The target was the phosphatidylglycerol/phosphatidylinositol transfer protein of Candida albicans, with the sequence: TKPIPGDSPIEVCDASEKQLLHLDEVIVTPNPPVAGQNLTFTAVGTLDKTIEEGAYVEVEVRYGFIKLIHQTYDLCEEIVKVDLQCPIKSGKQTITKNVEIPEEVPPGKYLVVARAYTKDDEYITCLTATIIFPVQ

The starting binder was a nanobody (VHH), with the sequence: EVQLVESGGGLVQPGGSLTLSCAASGFTISKYTVAWYRQAPGKKRELVAFIFPNGYADYMDSVKGRFTISRDNAKNSVYLQMNSLRAEDTAVYYCAALNFLTNEGSWGQGTLVTVSS

The site combined target strands bearing Tyr63, Ile66, Leu68, Ile69, Tyr73 and Tyr110 with a loop from Pro102 to Pro107, which included the acidic Glu103 and Glu104. The binder's second complementarity-determining region (CDR2) set aromatic rings around target Tyr63 and Pro106, while CDR3 lay along the loop and reached target Ile69. Residues are numbered sequentially along each chain, without an antibody numbering scheme. All structures and outcomes came from computation, and none was measured experimentally.

## Mutant 1: position 52

Binder Phe52, which lay in CDR2 against target Tyr63, Leu68 and Pro106, was changed to Val. With this edit, the predicted association with the target deteriorated relative to the starting design. No reliable pose emerged, but valine was probably too short to bridge the three residues that the ring had reached.

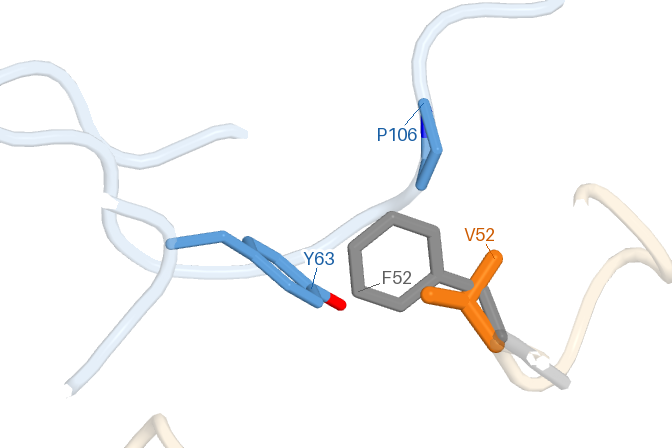
Phe52 to Val near target Tyr63 and Pro106, with the old binder laid onto the new pose (old side chain gray, new orange, target residues blue). Dashes in these pictures mark polar contacts in a single prediction; some don't hold up in repeat predictions, and the text doesn't count them.

## Mutant 2: position 101

In CDR3, binder Leu101 rested on target Ile69. The Leu101 to Met mutant was predicted, with some doubt, to bind less avidly than the running best. Its placement was uncertain, and any loss may have reflected the cost of ordering a more flexible side chain.

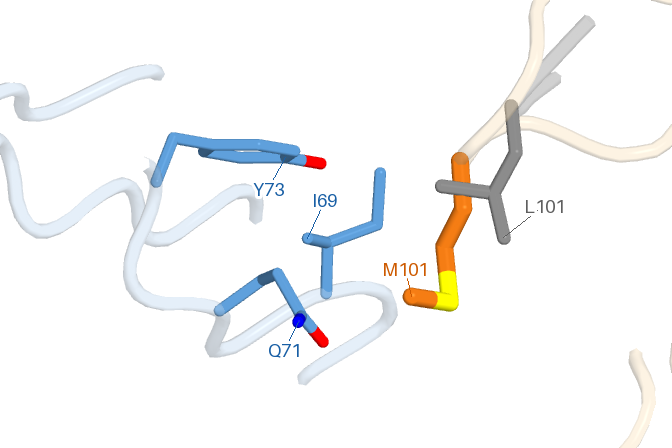
Leu101 to Met, with target Ile69, Gln71 and Tyr73.

## Mutant 3: position 54

Binder Asn54 in CDR2 formed a hydrogen bond to the backbone of target Lys67. In the predictions, Asn54 to Asp appeared to compromise binding. The complex could not be modelled with confidence, although a negative charge beside target Ile66 and Leu68 would plausibly be costly to shield from water.

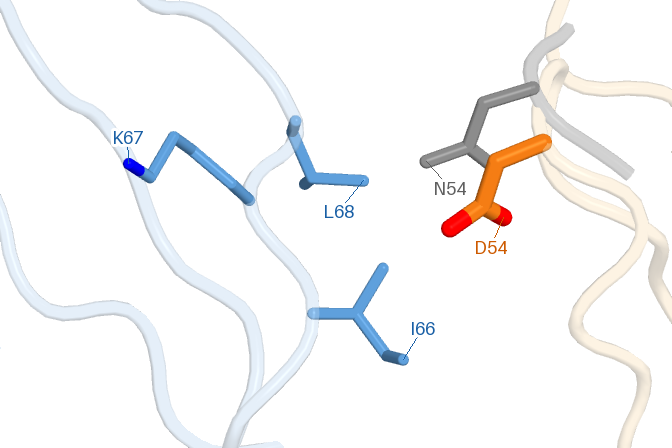
Asn54 to Asp, with target Ile66, Lys67 and Leu68.

## Mutant 4: positions 50 and 105

Phe50 to Tyr in CDR2 was paired with Gly105 to Asn in CDR3. The phenylalanine had contacted target Tyr63 and Pro106, and the glycine had grazed target Glu104. With both edits, the modelled association weakened. No dependable pose showed whether the added hydroxyl, the new amide or both were responsible.

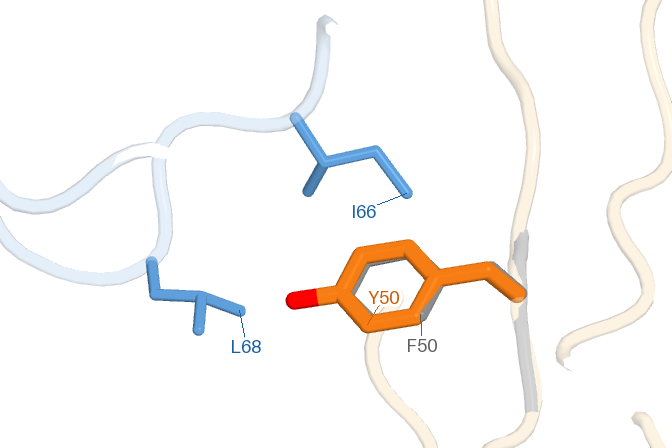
Phe50 to Tyr near target Ile66 and Leu68, with the old binder laid onto the new pose.

## Mutant 5: position 103

Binder Asn103 in CDR3 hydrogen-bonded to the backbone of target Glu100 and leaned on Pro102. The Asn103 to Asp mutant was expected to bind less avidly than the running best, still the starting design. Its geometry was unresolved, but repulsion from target Glu100, Glu103 and Glu104 was a reasonable explanation.

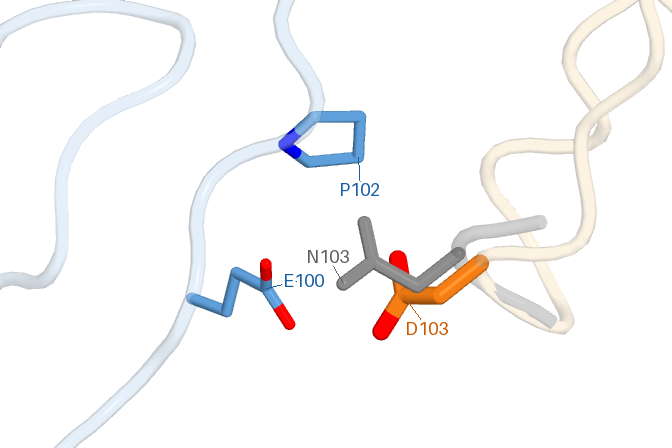
Asn103 to Asp, with target Glu100 and Pro102.

## Mutant 6: positions 54 and 103

Asn54 to Val and Asn103 to Leu replaced the binder amides that bonded to the target backbone at Lys67 and Glu100. In the predictions, the pair boosted binding greatly, and this mutant became the running best. Val54 only brushed target Ile66 and Lys67, Leu103 lay against target Pro102, and binder Phe100 gained contact with target Pro106. Nonpolar surface may have been worth more than hydrogen bonds that water could also supply, though neither edit was tested alone.

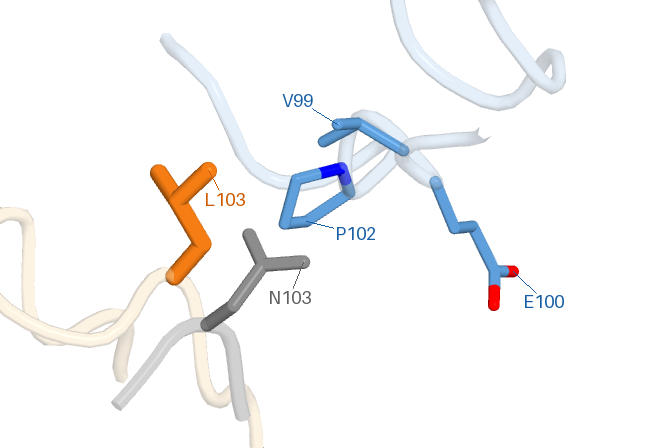
Asn103 to Leu, with target Val99, Glu100 and Pro102.

## Mutant 7: positions 54 and 101

Val54 to Lys and Leu101 to Val altered binder residues that had skimmed target Ile66 and Lys67 and rested on Ile69, respectively. With these edits, the predicted association deteriorated. Lys54 scarcely reached target Lys67, Val101 merely grazed target Gln71 and Tyr73, and binder Phe100 left target Val105 and Pro106, although the backbone of binder Arg45 gained a hydrogen bond to target Gln136. Either repulsion between the lysines or the lost packing could have accounted for the decline.

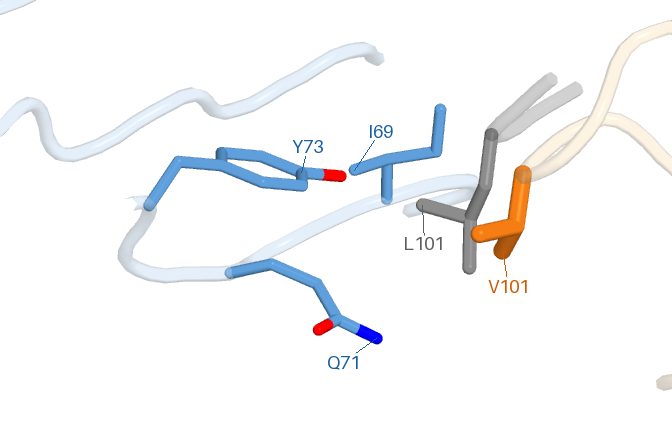
Leu101 to Val, with target Ile69, Gln71 and Tyr73.

## Mutant 8: positions 101 and 103

Leu101 to Val and Leu103 to Gly trimmed the binder where it met target Ile69 and Pro102. This mutant was expected to bind about as well as the running best, and was not carried forward. Val101 stayed on Ile69, Gly103 hardly met Pro102, and binder Trp107 lost its packing against target Glu103. A large side chain at 103 thus seemed dispensable, at least in this pairing.

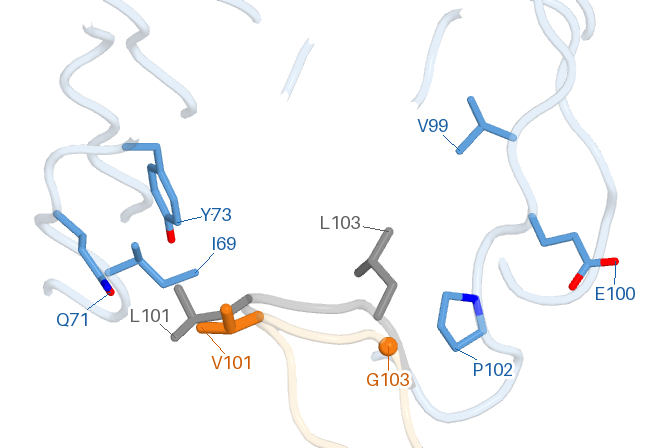
Leu101 to Val and Leu103 to Gly, with target Ile69, Gln71, Tyr73, Val99, Glu100 and Pro102.

## Mutant 9: positions 33 and 50

Thr33 to Leu in CDR1 was combined with Phe50 to Ile. Both original residues touched target Pro106, and Phe50 also met target Tyr63. By computation, the pair compromised binding severely and left no trustworthy pose. Crowding at 33 or removal of the ring at 50 might have spoiled the fit around the proline.

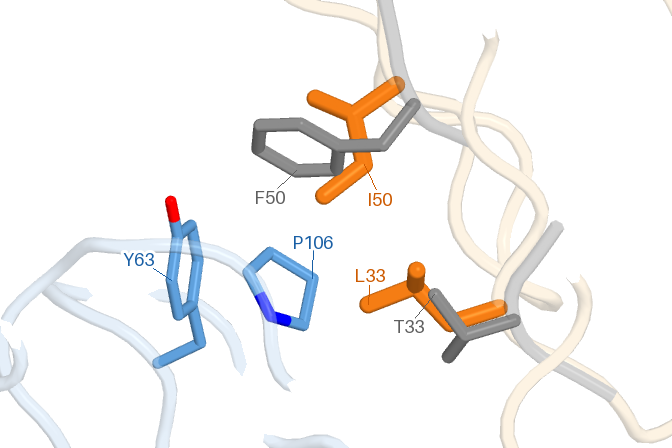
Phe50 to Ile and Thr33 to Leu, with target Tyr63 and Pro106.

## Mutant 10: position 52

Binder Phe52, seated among target Tyr63, Leu68 and Pro106, was changed to Trp. With this edit, the modelled association deteriorated sharply, and the binder could not be placed reliably. Taken with the valine result, this suggested a space that suited a phenyl ring and had too little room for an indole.

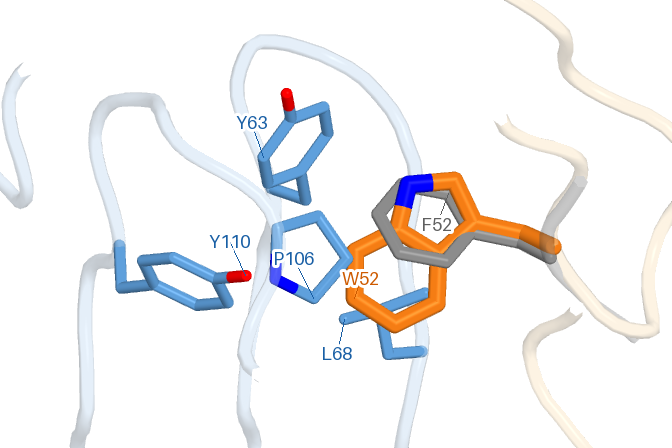
Phe52 to Trp, with target Tyr63, Leu68, Pro106 and Tyr110.

## Mutant 11: position 98

Binder Leu98 in CDR3 nestled against target Pro102, Glu104 and Val105. The Leu98 to Tyr mutant was predicted to bind less avidly than the running best. Tyr98 retained only Pro102, while binder Phe100, Leu103 and Trp107 lost their packing on target Pro106, Pro102 and Glu103, respectively. The longer, polar-tipped side chain may have pushed CDR3 away from the target loop.

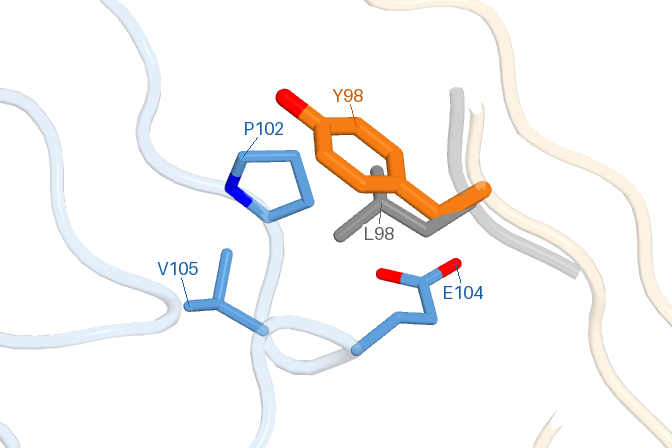
Leu98 to Tyr, with target Pro102, Glu104 and Val105.

## Mutant 12: positions 57 and 98

Ala57 to Thr, at a CDR2 position without lasting target contact, accompanied Leu98 to Tyr against the target loop. In the predictions, the pair appeared to impair binding. Thr57 also stayed clear of the target, and Tyr98 met target Pro102 and Val105. Binder Tyr37 and Ala96 gained a backbone hydrogen bond and packing, respectively, at target Glu104, but binder Phe100 exchanged target Leu68, Val105 and Pro106 for Val61. Tyrosine, already unfavorable alone, was the likelier cause.

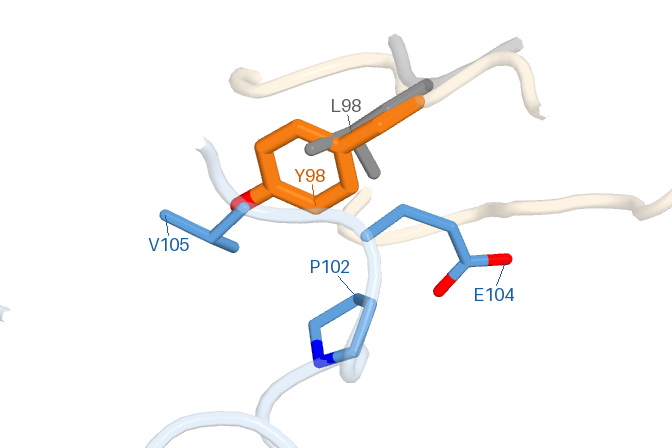
Leu98 to Tyr in the double mutant, with target Pro102, Glu104 and Val105.

## Mutant 13: position 98

Binder Leu98, in contact with target Pro102, Glu104 and Val105, was changed to Phe. With this edit, the predicted association held, and the running best was retained. Phe98 kept all three partners. Binder Met60 reached target Val135 and binder Trp107 hydrogen-bonded to target Glu103, whereas binder Phe52 and Phe100 lost packing on the loop. Tolerance of the ring pointed to the hydroxyl as tyrosine's liability.

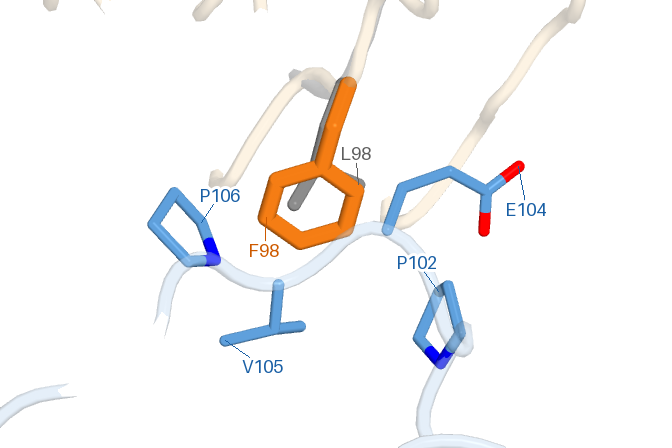
Leu98 to Phe, with target Pro102, Glu104, Val105 and Pro106.

## Mutant 14: position 103

Binder Leu103 lay on target Pro102. The Leu103 to Tyr mutant was expected to bind less avidly than the running best. Tyr103 still met the proline, but binder Phe100 parted from target Tyr110, and binder Trp107 no longer rested on target Glu103. Accommodating the bulky ring may have disturbed neighboring contacts.

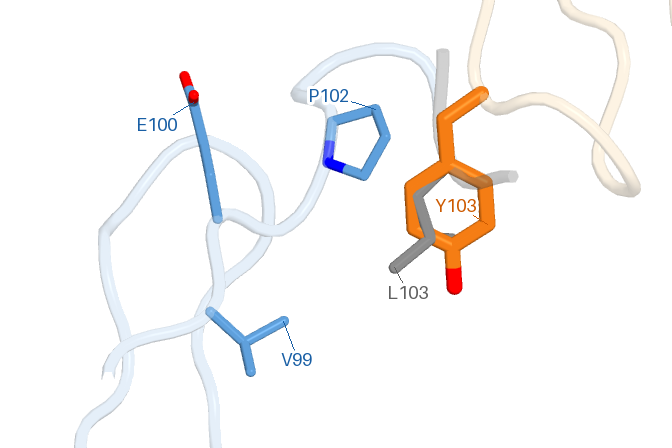
Leu103 to Tyr, with target Val99, Glu100 and Pro102.

## Mutant 15: positions 54 and 98

Val54 to Asn restored the binder's amide near target Ile66 and Lys67, while Leu98 to Tyr replaced the leucine on target Pro102, Glu104 and Val105. By computation, binding was greatly compromised, and no credible pose remained. Because the loss exceeded that from Tyr98 alone, Val54 probably contributed to the gain in mutant 6, despite its light contacts.

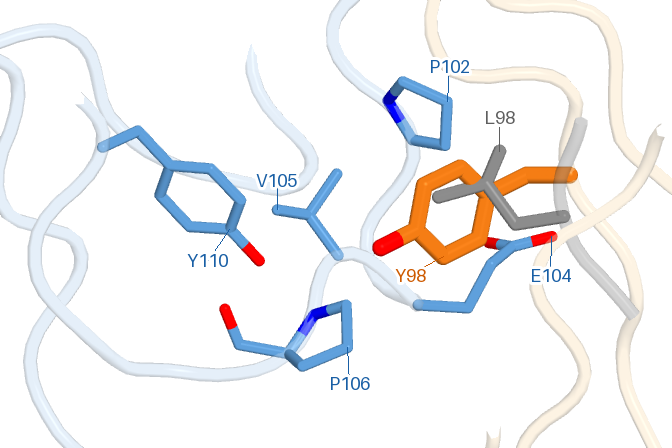
Leu98 to Tyr, with target Pro102, Glu104, Val105, Pro106 and Tyr110.

## Mutant 16: position 100

Binder Phe100 in CDR3, which touched target Leu68, Ile69, Val105, Pro106 and Tyr110, was changed to Leu. With this edit, the predicted association improved, and the mutant became the running best. Leu100 made only glancing contact with target Leu68 and Ile69, so the contacts did not explain the gain. One possibility was that the ring had fitted only under strain.

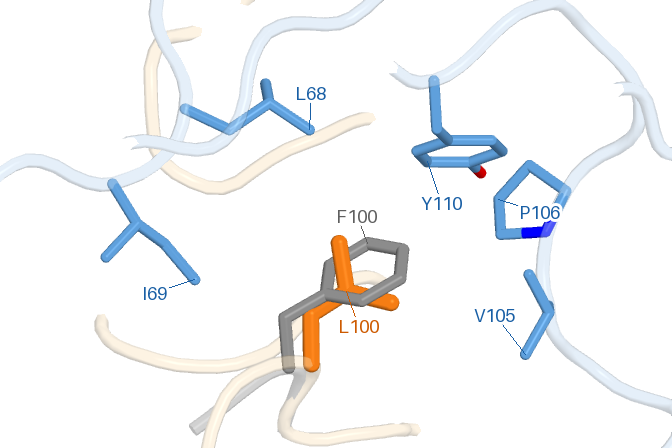
Phe100 to Leu, with target Leu68, Ile69, Val105, Pro106 and Tyr110.

## Mutant 17: positions 100 and 101

Binder Leu100 grazed target Leu68 and Ile69, and binder Leu101 now lay on target Ile69 and Tyr73. The mutant combining Leu100 to Phe with Leu101 to Val was predicted to bind far less avidly than the running best. Phe100 recovered its former contacts, but Val101 shifted to target Gln71 and binder Leu103 left target Pro102. The decline seemed larger than a simple reversal of the preceding gain, suggesting that valine added a cost here.

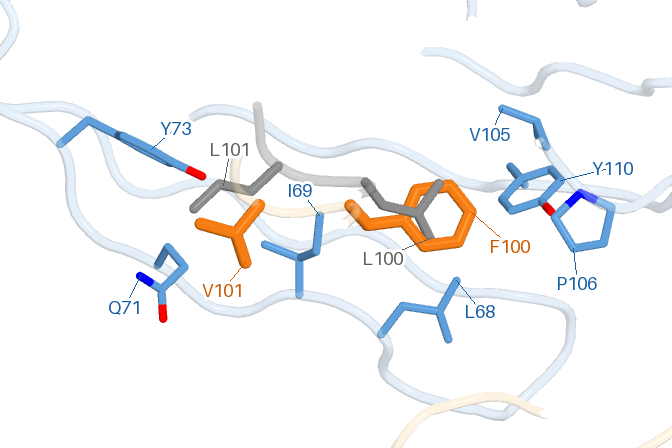
Leu100 to Phe and Leu101 to Val, with target Leu68, Ile69, Gln71, Tyr73, Val105, Pro106 and Tyr110.

## Mutant 18: position 98

Leu98 to Phe was made in the binder carrying Leu100, where Leu98 still met target Pro102, Glu104 and Val105. In the predictions, the edit appeared neutral, and it was not kept. Phe98 preserved those contacts, binder Tyr37 bonded to the backbone of target Glu104, and binder Phe52 and Leu100 reached target Tyr110 and Val61, respectively. Leucine and phenylalanine again seemed interchangeable at 98, despite the added contacts.

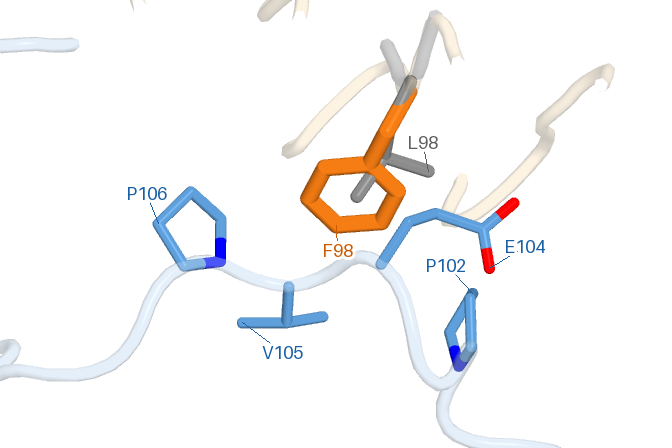
Leu98 to Phe, with target Pro102, Glu104, Val105 and Pro106.

## Mutant 19: position 105

Binder Gly105, which only skirted target Glu104, was changed to Val. With this edit, the modelled association improved, giving a new running best. The valine settled against target Pro102 and Glu104, while binder Leu98 lost packing on target Glu104 and binder Trp107 on target Glu103. A compact nonpolar side chain probably filled space that glycine had left empty, and may also have stiffened CDR3.

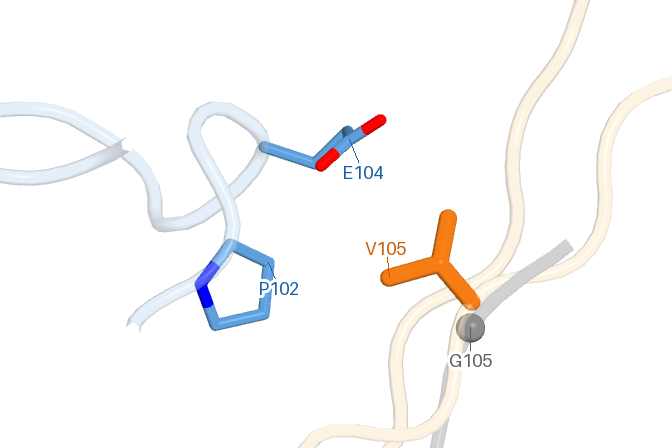
Binder Gly105 to Val, with target Pro102 and Glu104.

## The resulting interface

Mutant 19 was the best design overall and was predicted to bind far better than the start. It carried Asn54 to Val, Phe100 to Leu, Asn103 to Leu and Gly105 to Val, giving the sequence: EVQLVESGGGLVQPGGSLTLSCAASGFTISKYTVAWYRQAPGKKRELVAFIFPVGYADYMDSVKGRFTISRDNAKNSVYLQMNSLRAEDTAVYYCAALNLLTLEVSWGQGTLVTVSS

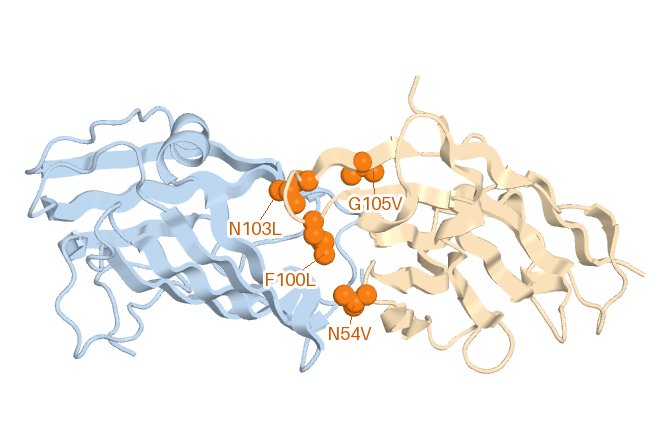
The final complex, with the target pale blue, the binder pale orange and side chains that differ from the start as orange spheres.

The predictions favored a largely nonpolar binding surface in two parts. In CDR2, Phe50, Phe52 and Tyr56 gathered around target Tyr63, with the phenylalanines and CDR1 Thr33 also covering target Pro106. Phenylalanine was preferred at 52 over both a smaller and a larger residue, and the best designs had valine at 54. In CDR3, the favored residues were leucine or phenylalanine at 98, leucine at 100, leucine at 101 against target Ile69 and Tyr73, and Leu103 and Val105 against target Pro102, although glycine at 103 was tolerated alongside Val101. Framework Tyr37 and Trp107 met target Glu104 and Leu47 met target Pro107, but these binder residues, like Tyr56, were never varied.

The predictions disfavored aspartate at binder positions 54 and 103, tyrosine at 98 and 103, and both paired edits that replaced Phe50. Overall, they favored hydrophobic side chains sized to their surroundings, even where that meant giving up a hydrogen bond or the broader contacts of a larger ring.